The target was a metal-sulfur cluster biosynthesis protein from Opitutaceae, and the sequence used may be only one domain of it. Proteins with this annotation help to assemble metal-sulfur clusters.

Target sequence: MNTSPATPLPEPSSAPSSGSLPAAPSLADALRAAFRRVYDPEFGVSVEDLGLIYDIRVDAGGQVVIEMTLTSMYCPAGEVILAGVQSAAEAVPGITGAEVSLVWTPAWTPDRLSMEARRQLGWDDPPLRP

The site combined a short helical stretch with several loops. P110, D111, R118 and L121 were in helices. E42, F43, T71, S72, Y74, P76, A107, W108, T109, L113, W123, D125 and P127 were in loops. This made a largely greasy, aromatic surface with acidic residues (E42, D111, D125) around it and one basic residue, R118.

The binder was an 80-residue minibinder that met this site with helix 1, helix 3 and the loop residue Y25.

Starting binder sequence: GPDDEIEALAENIIELMERLRRQGYLDDDDFEELAEEFRERFEELRKQGKSFADYRELHKAFFLGILRRAMRYKRRKRRR

Backbone model:
């Protein structure tokens, strides 16, 4: 009896740690969208697209902790970037407070650049032969 | 002051290159080539008394160039 349609797995994507269960945008999704409008003032690429945001934790009361990094501890724009992230998070509806936690481990690597960042930086070159 | 910010730009580039080399995104030849070129260009601006804006443009060009080189290196080295 394969009532597979009638008694399907309640969540066939029980591996939806992929996040397929939430149909509506989450606060984390709203926060990441907001961070796409916080720019590194030198490059004009958002902190989200640079891959500077490592983790976002929102509690039931709307308090958020944003774990993030910079491309180097000697980043001259670092204070502006951190302040921009905090302000952007506080402006998201449903957020009651934000704390930005600057971390250096793991160190940022260029693998974290999004496809959009690579496009904005002009790196749409096709693969090159060795 | 501006001199401090100019030095911060240079430190940013050096630290980036050292870290990327340690992480396997640049080999020693790439590192030596980039470091030599950066030092030469940076000294040219210093000797010419260029403005902070010129240093920021140099920094941006090198930052982007280093990242592009690192991404090409990784693509050729492909991990399994």
């Amino acid at each position: 009896m394969n009532t597979s349609p009638a008694t399907p797995l309640p969540e066939p994507s029980s591996a939806p740690s992929s996040g397929s269960l939430p149909a509506a945008p989450s606060l984390a999704d709203a926060l990441r969208a907001a961070f796409r409008r916080v720019y590194d003032p030198e490059f004009g690429v958002s902190v989200e697209d640079l891959g500077l945001i490592y983790d976002i934790r929102v509690d039931a009361g709307g308090q958020v902790v944003i774990e993030m990094t910079l491309t180097s501890m000697y980043c001259p724009a670092g204070e502006v970037i951190l302040a921009g992230v905090q302000s952007a998070a506080e402006a998201v509806p449903g957020i009651t407070g934000a704390e930005v936690s600057l971390v250096w481990t793991p160190a940022w690597t260029p693998d974290r650049l999004s496809m959009e960042a690579r496009r904005q930086l002009g790196w749409d070159d096709p693969p090159l032969r060795p | 002051g501006p001199d401090d910010e100019i030095e911060a730009l240079a430190e940013n580039i050096i630290e980036l290159m050292e870290r990327l080399r340690r992480q396997g995104y640049l080999d020693d030849d790439d590192f030596e080539e980039l470091a030599e070129e950066f030092r030469e260009r940076f000294e040219e601006l210093r000797k010419q008394g260029k403005s902070f804006a010129d240093y920021r443009e140099l920094h941006k060009a090198f930052f982007l160039g280093i990242l592009r080189r690192a991404m090409r290196y990784k693509r050729r080295k492909r991990r399994r």

Both the structures and the outcomes below were computed from modelled complexes of target and binder; nothing was measured. Each variant was compared with the working design, meaning the best design up to that point.

The first variant carried L20V, a mutation in helix 1 of the binder. Should the binder carry it, affinity for the target was predicted to fall, so L20 stayed. In the working design L20 packed against the target's P110. The model gave no reliable placement for V20, so its contacts could not be read. Valine is also greasy but smaller, and may have filled the space beside the proline less well.

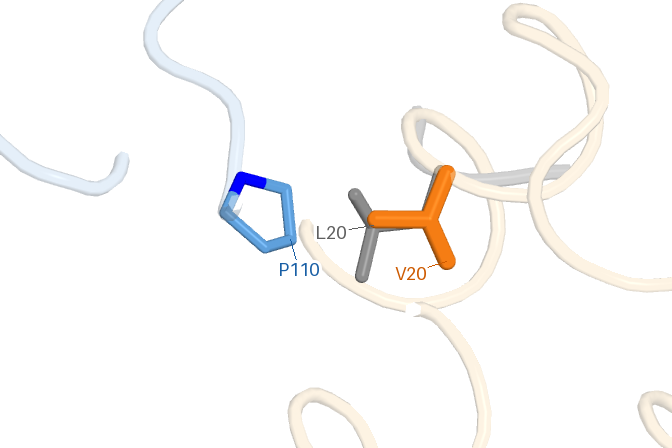
Binder mutation L20V beside target residue P110, with the old side chain in gray, the new one in orange and the target in blue. Here and below, any dashes link polar atoms that lie close in one sampled model; the discussion ignores those that don't recur across predictions.

The next variant combined E11M and E15D in helix 1 with L67F in helix 3. From what the model said, the trio likely diminished binding, and it was dropped. E11 and E15 had both lain against the target's Y74, with E15 also hydrogen-bonded to S72, while L67 had packed among W108, P110 and W123. None of the three new side chains was placed with confidence, so the loss could not be assigned to any one of them.

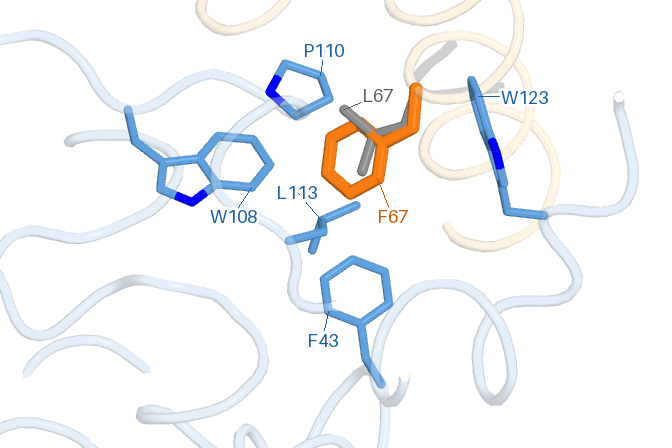
Binder mutation L67F near target residues F43, W108, P110, L113 and W123.

F63Q changed a helix 3 residue. Regarding the target, this variant was predicted to be a worse binder than the working design, which kept F63. The phenylalanine had packed on F43 and T71 of the target. Q63 had no dependable pose, but the mutation was tested alone, so the predicted loss belonged to it. Glutamine is polar and not aromatic, probably a poor partner for F43.

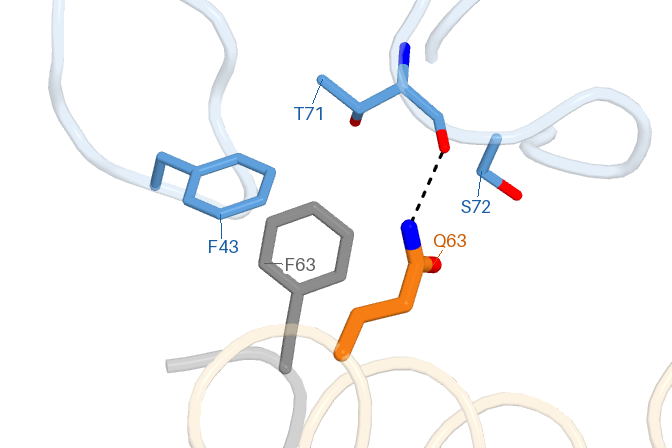
Binder mutation F63Q near target residues F43, T71 and S72.

L67Y returned to the middle of helix 3, this time as a single mutation. With Y67 in the binder, affinity for the target was predicted to fall, and L67 was retained. L67 had packed on W108, P110 and W123. Where the tyrosine would sit was uncertain. Its larger ring and polar hydroxyl may have been hard to fit where a compact, greasy side chain had been.

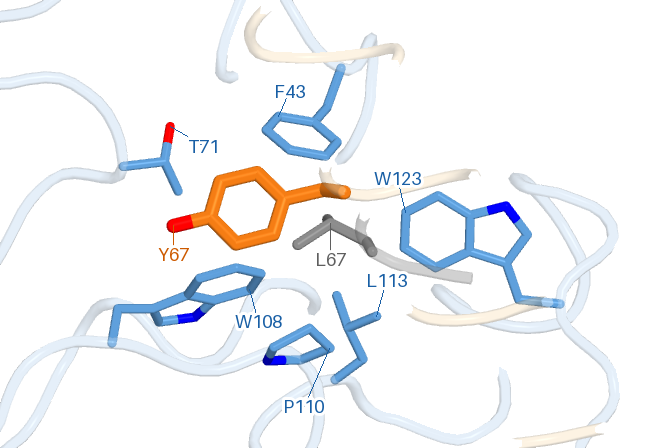
Binder mutation L67Y near target residues F43, T71, W108, P110, L113 and W123.

Three helix 3 mutations came together next: L64N, L67M and A70L. The model said that they likely diminished binding by a large margin, and none was kept. Before the change, L64 packed on F43 and L121, L67 on W108, P110 and W123, and A70 only grazed P110. The new side chains could not be placed reliably. Putting polar asparagine between two greasy target residues was a plausible part of the problem, but the variant did not isolate it.

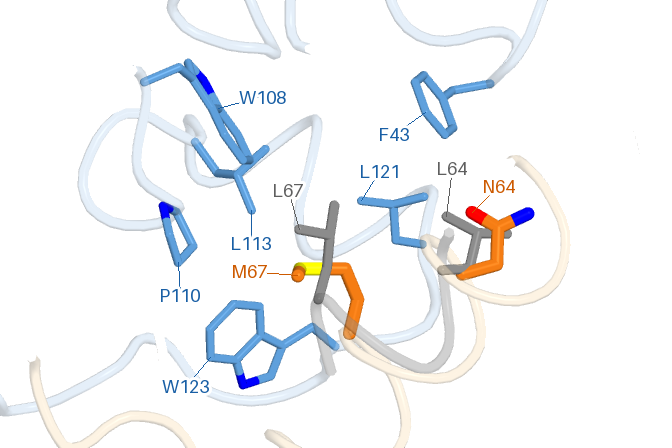
Binder mutations L67M and L64N near target residues F43, W108, P110, L113, L121 and W123.

Another triple variant carried R19I in helix 1, Y25H in the loop and M71Q in helix 3. It was predicted to be a worse binder of the target than the working design, which went forward unchanged. R19 had hydrogen-bonded to the backbone of T71 and W108. Y25 had packed on T109, P110 and D111, with a hydrogen bond to D111, and M71 had packed on P110 and W123. The replacements had no trustworthy poses, and the three effects could not be separated.

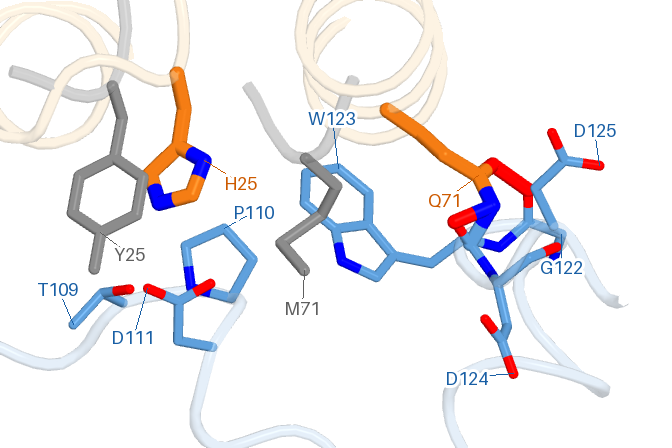
Binder mutations Y25H and M71Q near target residues T109, P110, D111, G122, W123, D124 and D125.

M71L tested helix 3 position 71 alone. With this mutation in the binder, affinity for the target was predicted to rise, so L71 entered the working design. M71 had packed on P110 and W123. L71 kept both contacts and added R118, while neighbouring L64 now also reached W123. The branched, greasy leucine probably filled this part of the site better than the longer methionine.

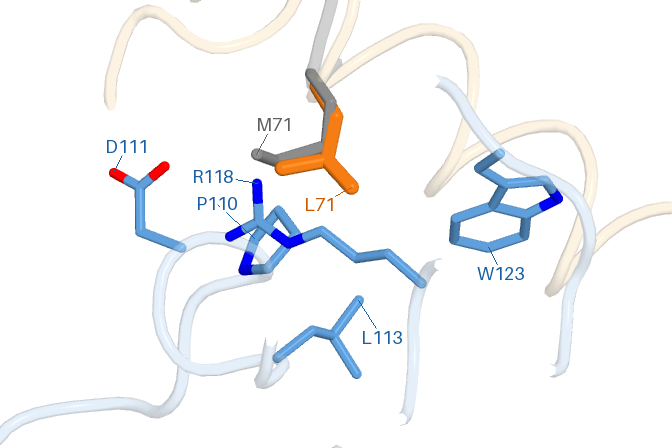
Binder mutation M71L near target residues P110, D111, L113, R118 and W123.

The next variant joined N12A in helix 1 to L67I and K74R in helix 3. From what the model said, the set likely enhanced binding, and all three were carried forward. N12 had hydrogen-bonded to S72 and to the backbone of Y74; A12 kept only the packing on Y74. I67 held the same three partners as L67: W108, P110 and W123. K74 had formed a salt bridge with D111, which R74 merely grazed in this model. Elsewhere E11 gained packing on Y74 and F63 on W108, while Y25 lost a hydrogen bond to T109. The gain belonged to the set, with no single mutation shown to cause it.

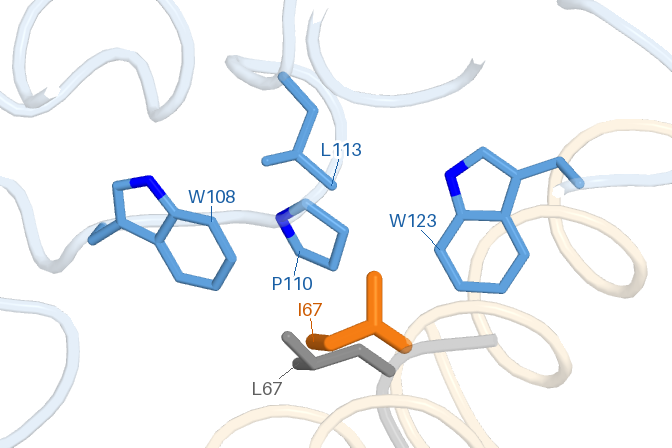
Binder mutation L67I near target residues W108, P110, L113 and W123.

Three helix 3 mutations followed: F63L, I67L and L71M, the last two restoring the starting residues. Regarding the target, this variant was predicted to be a far worse binder than the working design, so F63, I67 and L71 remained. L63 touched E42 and F43 but lost T71 and W108. L67 shifted to F43, P110 and L121, giving up W108 and W123. M71 contacted P110 and W123 but no longer R118. R75 gained packing on W123 and D125, while R72 lost its salt bridge with D125. Contact with W108 was probably part of what was missed, though the shares of the three mutations were unknown.

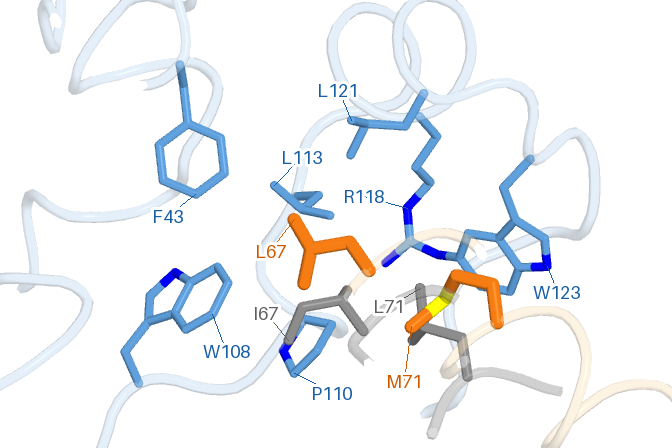
Binder mutations I67L and L71M near target residues F43, W108, P110, L113, R118, L121 and W123.

L9I and E15Q in helix 1 were then paired with K60E in helix 3. Should the binder carry all three, its affinity for the target was predicted to fall sharply, and they were left out. L9 had packed on P76 and E15 on Y74; I9 and Q15 made no steady contact. E60 still lay against E42 and F43, but its negative charge now faced the like charge of E42, a likely penalty. E11 also lost Y74, and R72 its salt bridge with D125, though Y25 regained its hydrogen bond to T109.

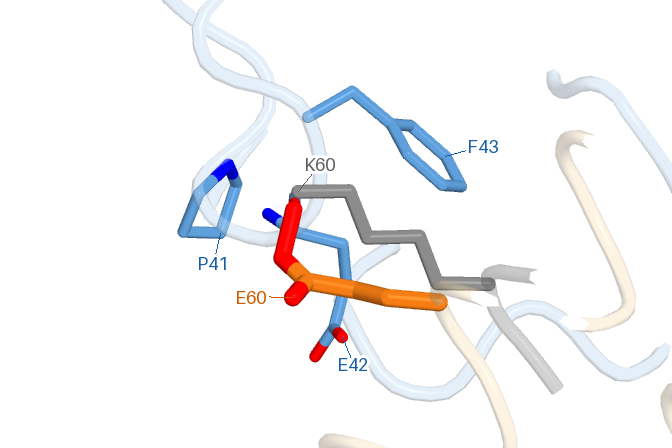
Binder mutation K60E near target residues P41, E42 and F43.

The following variant had A12L and R19D in helix 1 and L71V in helix 3. The model's verdict was that they likely diminished binding by a wide margin, so the working design kept A12, R19 and L71. A12 had packed on Y74, R19 had hydrogen-bonded to the backbone of T71 and W108, and L71 had packed on P110 and R118. No new side chain had a dependable pose. The old contacts alone could not say which change did the harm.

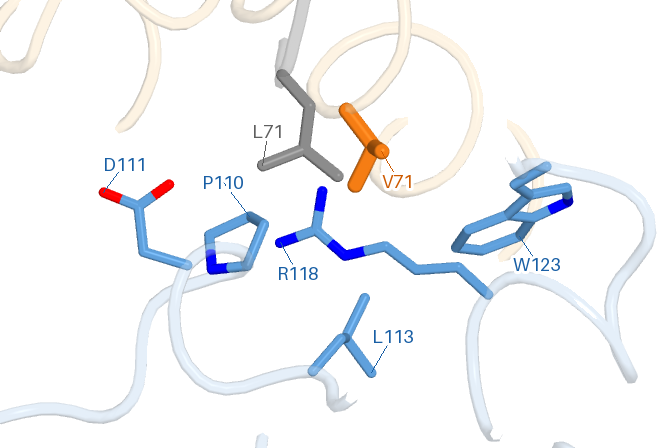
Binder mutation L71V near target residues P110, D111, L113, R118 and W123.

A10G and Q23L, both in helix 1, were combined with R75A in helix 3. Regarding the target, the variant was predicted to be a better binder than the working design, and all three mutations were adopted. Position 10 had no steady contact before or after. Q23 had grazed A107, W108 and T109, and L23 grazed only T109. R75 had formed a salt bridge with D125 but also sat near the like-charged R118; A75 touched nothing steadily. Y25 regained its hydrogen bond to T109. Relief from the repulsion at R118 may have helped, but no mutation was tested separately.

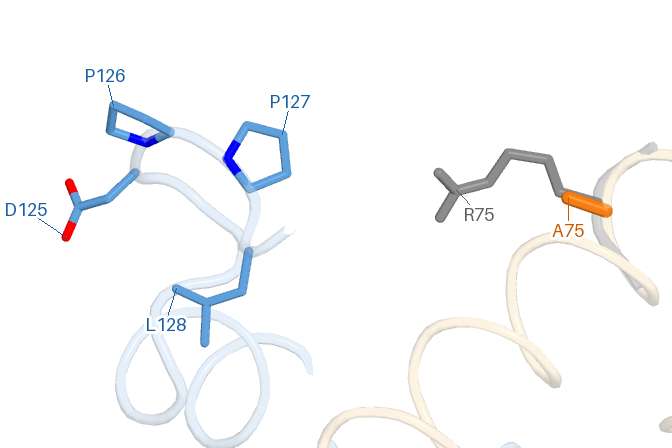
Binder mutation R75A near target residues D125, P126, P127 and L128.

L9E put an acid near the start of helix 1. With this mutation in the binder, affinity for the target was predicted to fall, and L9 stayed. Both side chains packed on P76, so contact alone did not separate them. A charged group was probably less at ease than leucine against a greasy proline. Elsewhere, R78 gained a salt bridge with D111, while K60 lost its hydrogen bond to the backbone of E42.

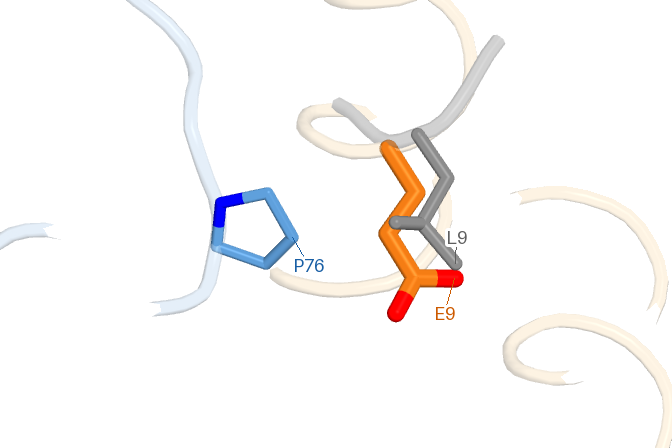
Binder mutation L9E beside target residue P76.

F63L was next tested alone. From what the model said, it likely diminished binding, so F63 was retained. The phenylalanine had packed on F43, T71 and W108; L63 kept F43, gained E42 and lost the other two. I67 picked up F43, but E15 lost its packing on Y74 and K60 both of its hydrogen bonds with E42. The smaller, non-aromatic side chain probably could not cover the same surface.

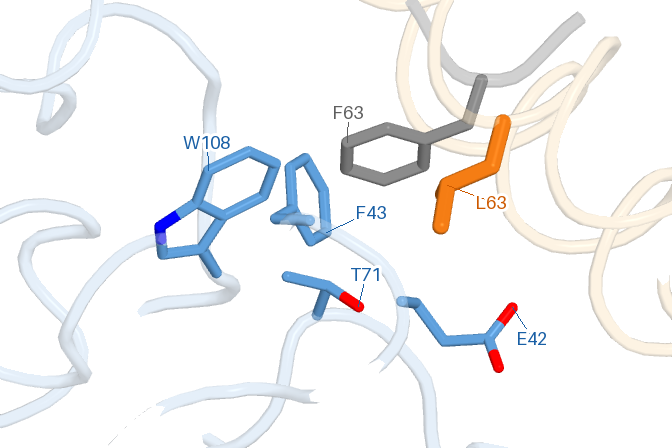
Binder mutation F63L near target residues E42, F43, T71 and W108.

R19N in helix 1 came together with L64F and I67T in helix 3. Regarding the target, this variant was predicted to be about as good a binder as the working design, which was left unchanged. N19 lost the hydrogen bonds to the backbone of T71 and W108 and the packing on A107. F64 gave up F43 but kept L121 and added G122 and W123, and T67 held W108, P110 and W123. A8 gained P76, and E15 gained packing and a hydrogen bond at S72. Hydrogen bonds from Y25 to T109, and from H59 and the backbone of K60 to E42, disappeared. Gains and losses may have offset each other.

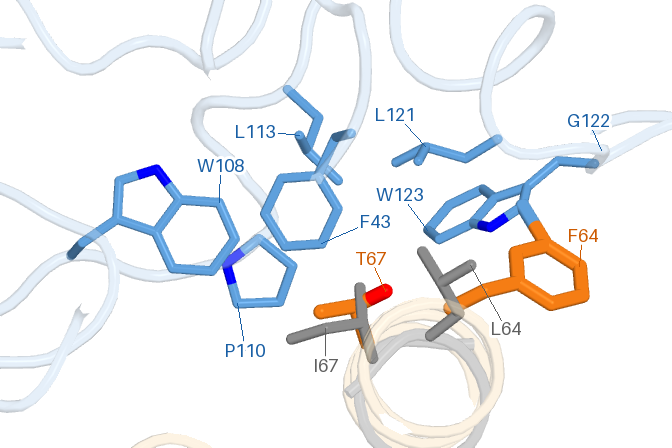
Binder mutations I67T and L64F near target residues F43, W108, P110, L113, L121, G122 and W123.

A8M enlarged a small side chain in helix 1. With M8 in the binder, affinity for the target was predicted to hold about steady, and A8 was kept. A8 had only grazed Y74, whereas M8 packed on both Y74 and P76. K60, however, lost its hydrogen bond to the backbone of E42, which may have cancelled the benefit.

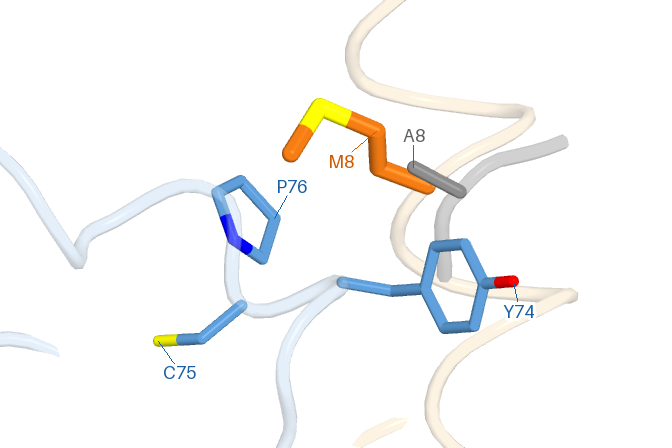
Binder mutation A8M near target residues Y74, C75 and P76.

A12S introduced a small polar side chain in helix 1. The model indicated that it likely had little or no effect on binding, so A12 remained. A12 had grazed S72 and Y74; S12 packed on Y74, with no hydrogen bond seen in the model. The two residues are close in size, which may explain the similar result.

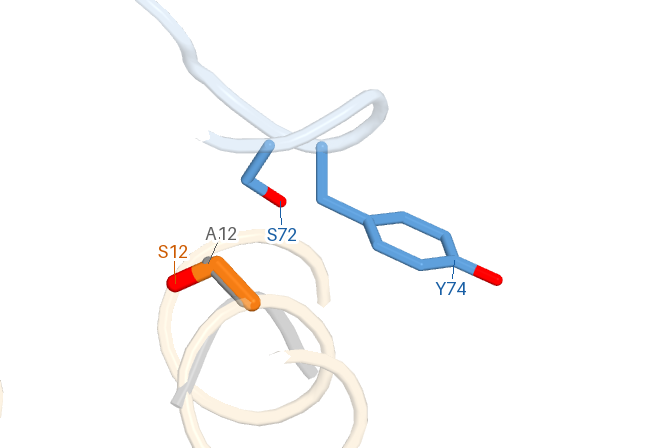
Binder mutation A12S near target residues S72 and Y74.

The last variant placed E5V in helix 1 alongside I67L and R69I in helix 3. Regarding the target, it was predicted to be about as good a binder as the working design, and its mutations were not carried forward. V5 gained packing on P76, where E5 had no steady contact. L67 kept all three partners of I67, and position 69 touched nothing steadily in either form. L71 lost its contact with R118. The added contact at P76 brought no clear predicted gain.

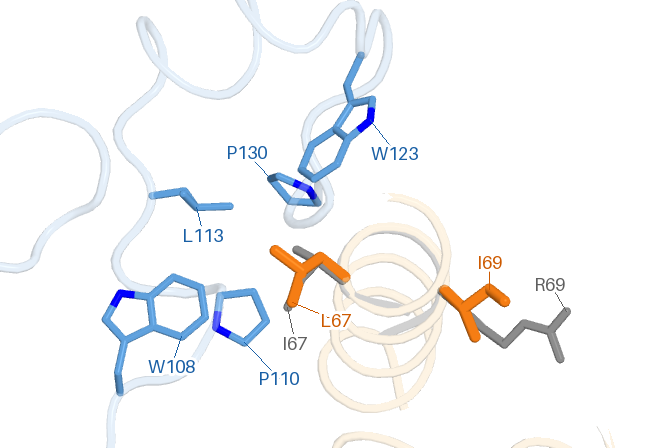
Binder mutations I67L and R69I near target residues W108, P110, L113, W123 and P130.

The best design overall was therefore the one holding M71L, N12A, L67I, K74R, A10G, Q23L and R75A. It was predicted to bind far better than the starting design, and its modelled interface was confident.

Final binder sequence: GPDDEIEALGEAIIELMERLRRLGYLDDDDFEELAEEFRERFEELRKQGKSFADYRELHKAFFLGIIRRALRYRARKRRR

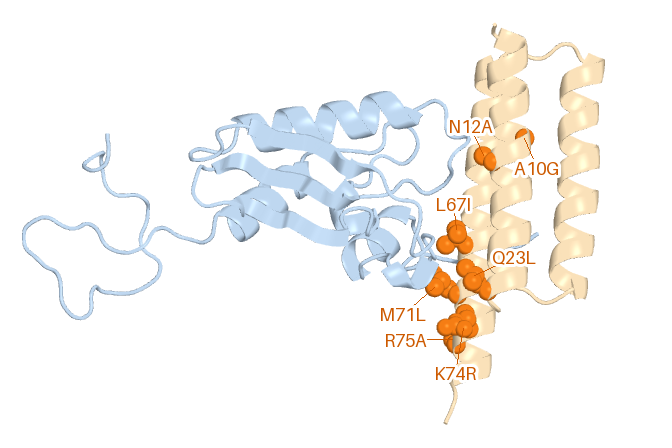
The whole final complex, with the target in pale blue, the binder in pale orange and the side chains changed from the start as orange spheres.

Overall, the predictions favored a binder that laid greasy side chains from helices 1 and 3 over the target's aromatic and proline-rich surface. The clearest demand was at position 63, where phenylalanine covered F43, T71 and W108, and both glutamine and leucine did worse alone. Position 71 favored leucine over methionine against P110, R118 and W123; valine and glutamine appeared only in losing combinations. Leucine was also favored at position 20, beside P110, and at position 9, beside P76, where glutamate did worse alone.

Position 67 needed a side chain that fitted among W108, P110 and W123. Tyrosine was unfavorable alone, but isoleucine, leucine and threonine all appeared in variants that held up, so the exact choice remained open. At position 64, leucine suited F43 and L121; phenylalanine was tolerated in company, while asparagine occurred only in a far worse set. Position 12 accepted alanine or serine near Y74.

Around the edge, charge mattered more. A basic residue at position 60 suited E42, and the acidic swap there was best avoided, though it was tested only with other changes. R74 paired with D111 in the final model. Losing R75 near R118 was compatible with a gain, but its own effect was not isolated. Y25 bonded to T109 and D111 and was worth keeping, with the caution that its histidine swap was never tested alone. R19 bonded to the backbone of T71 and W108, yet a combination lacking those bonds held steady, so they were useful-looking rather than proven essential. New contacts from positions 5 and 8 to P76 brought no clear predicted benefit, a reminder that more contact did not by itself mean a better design.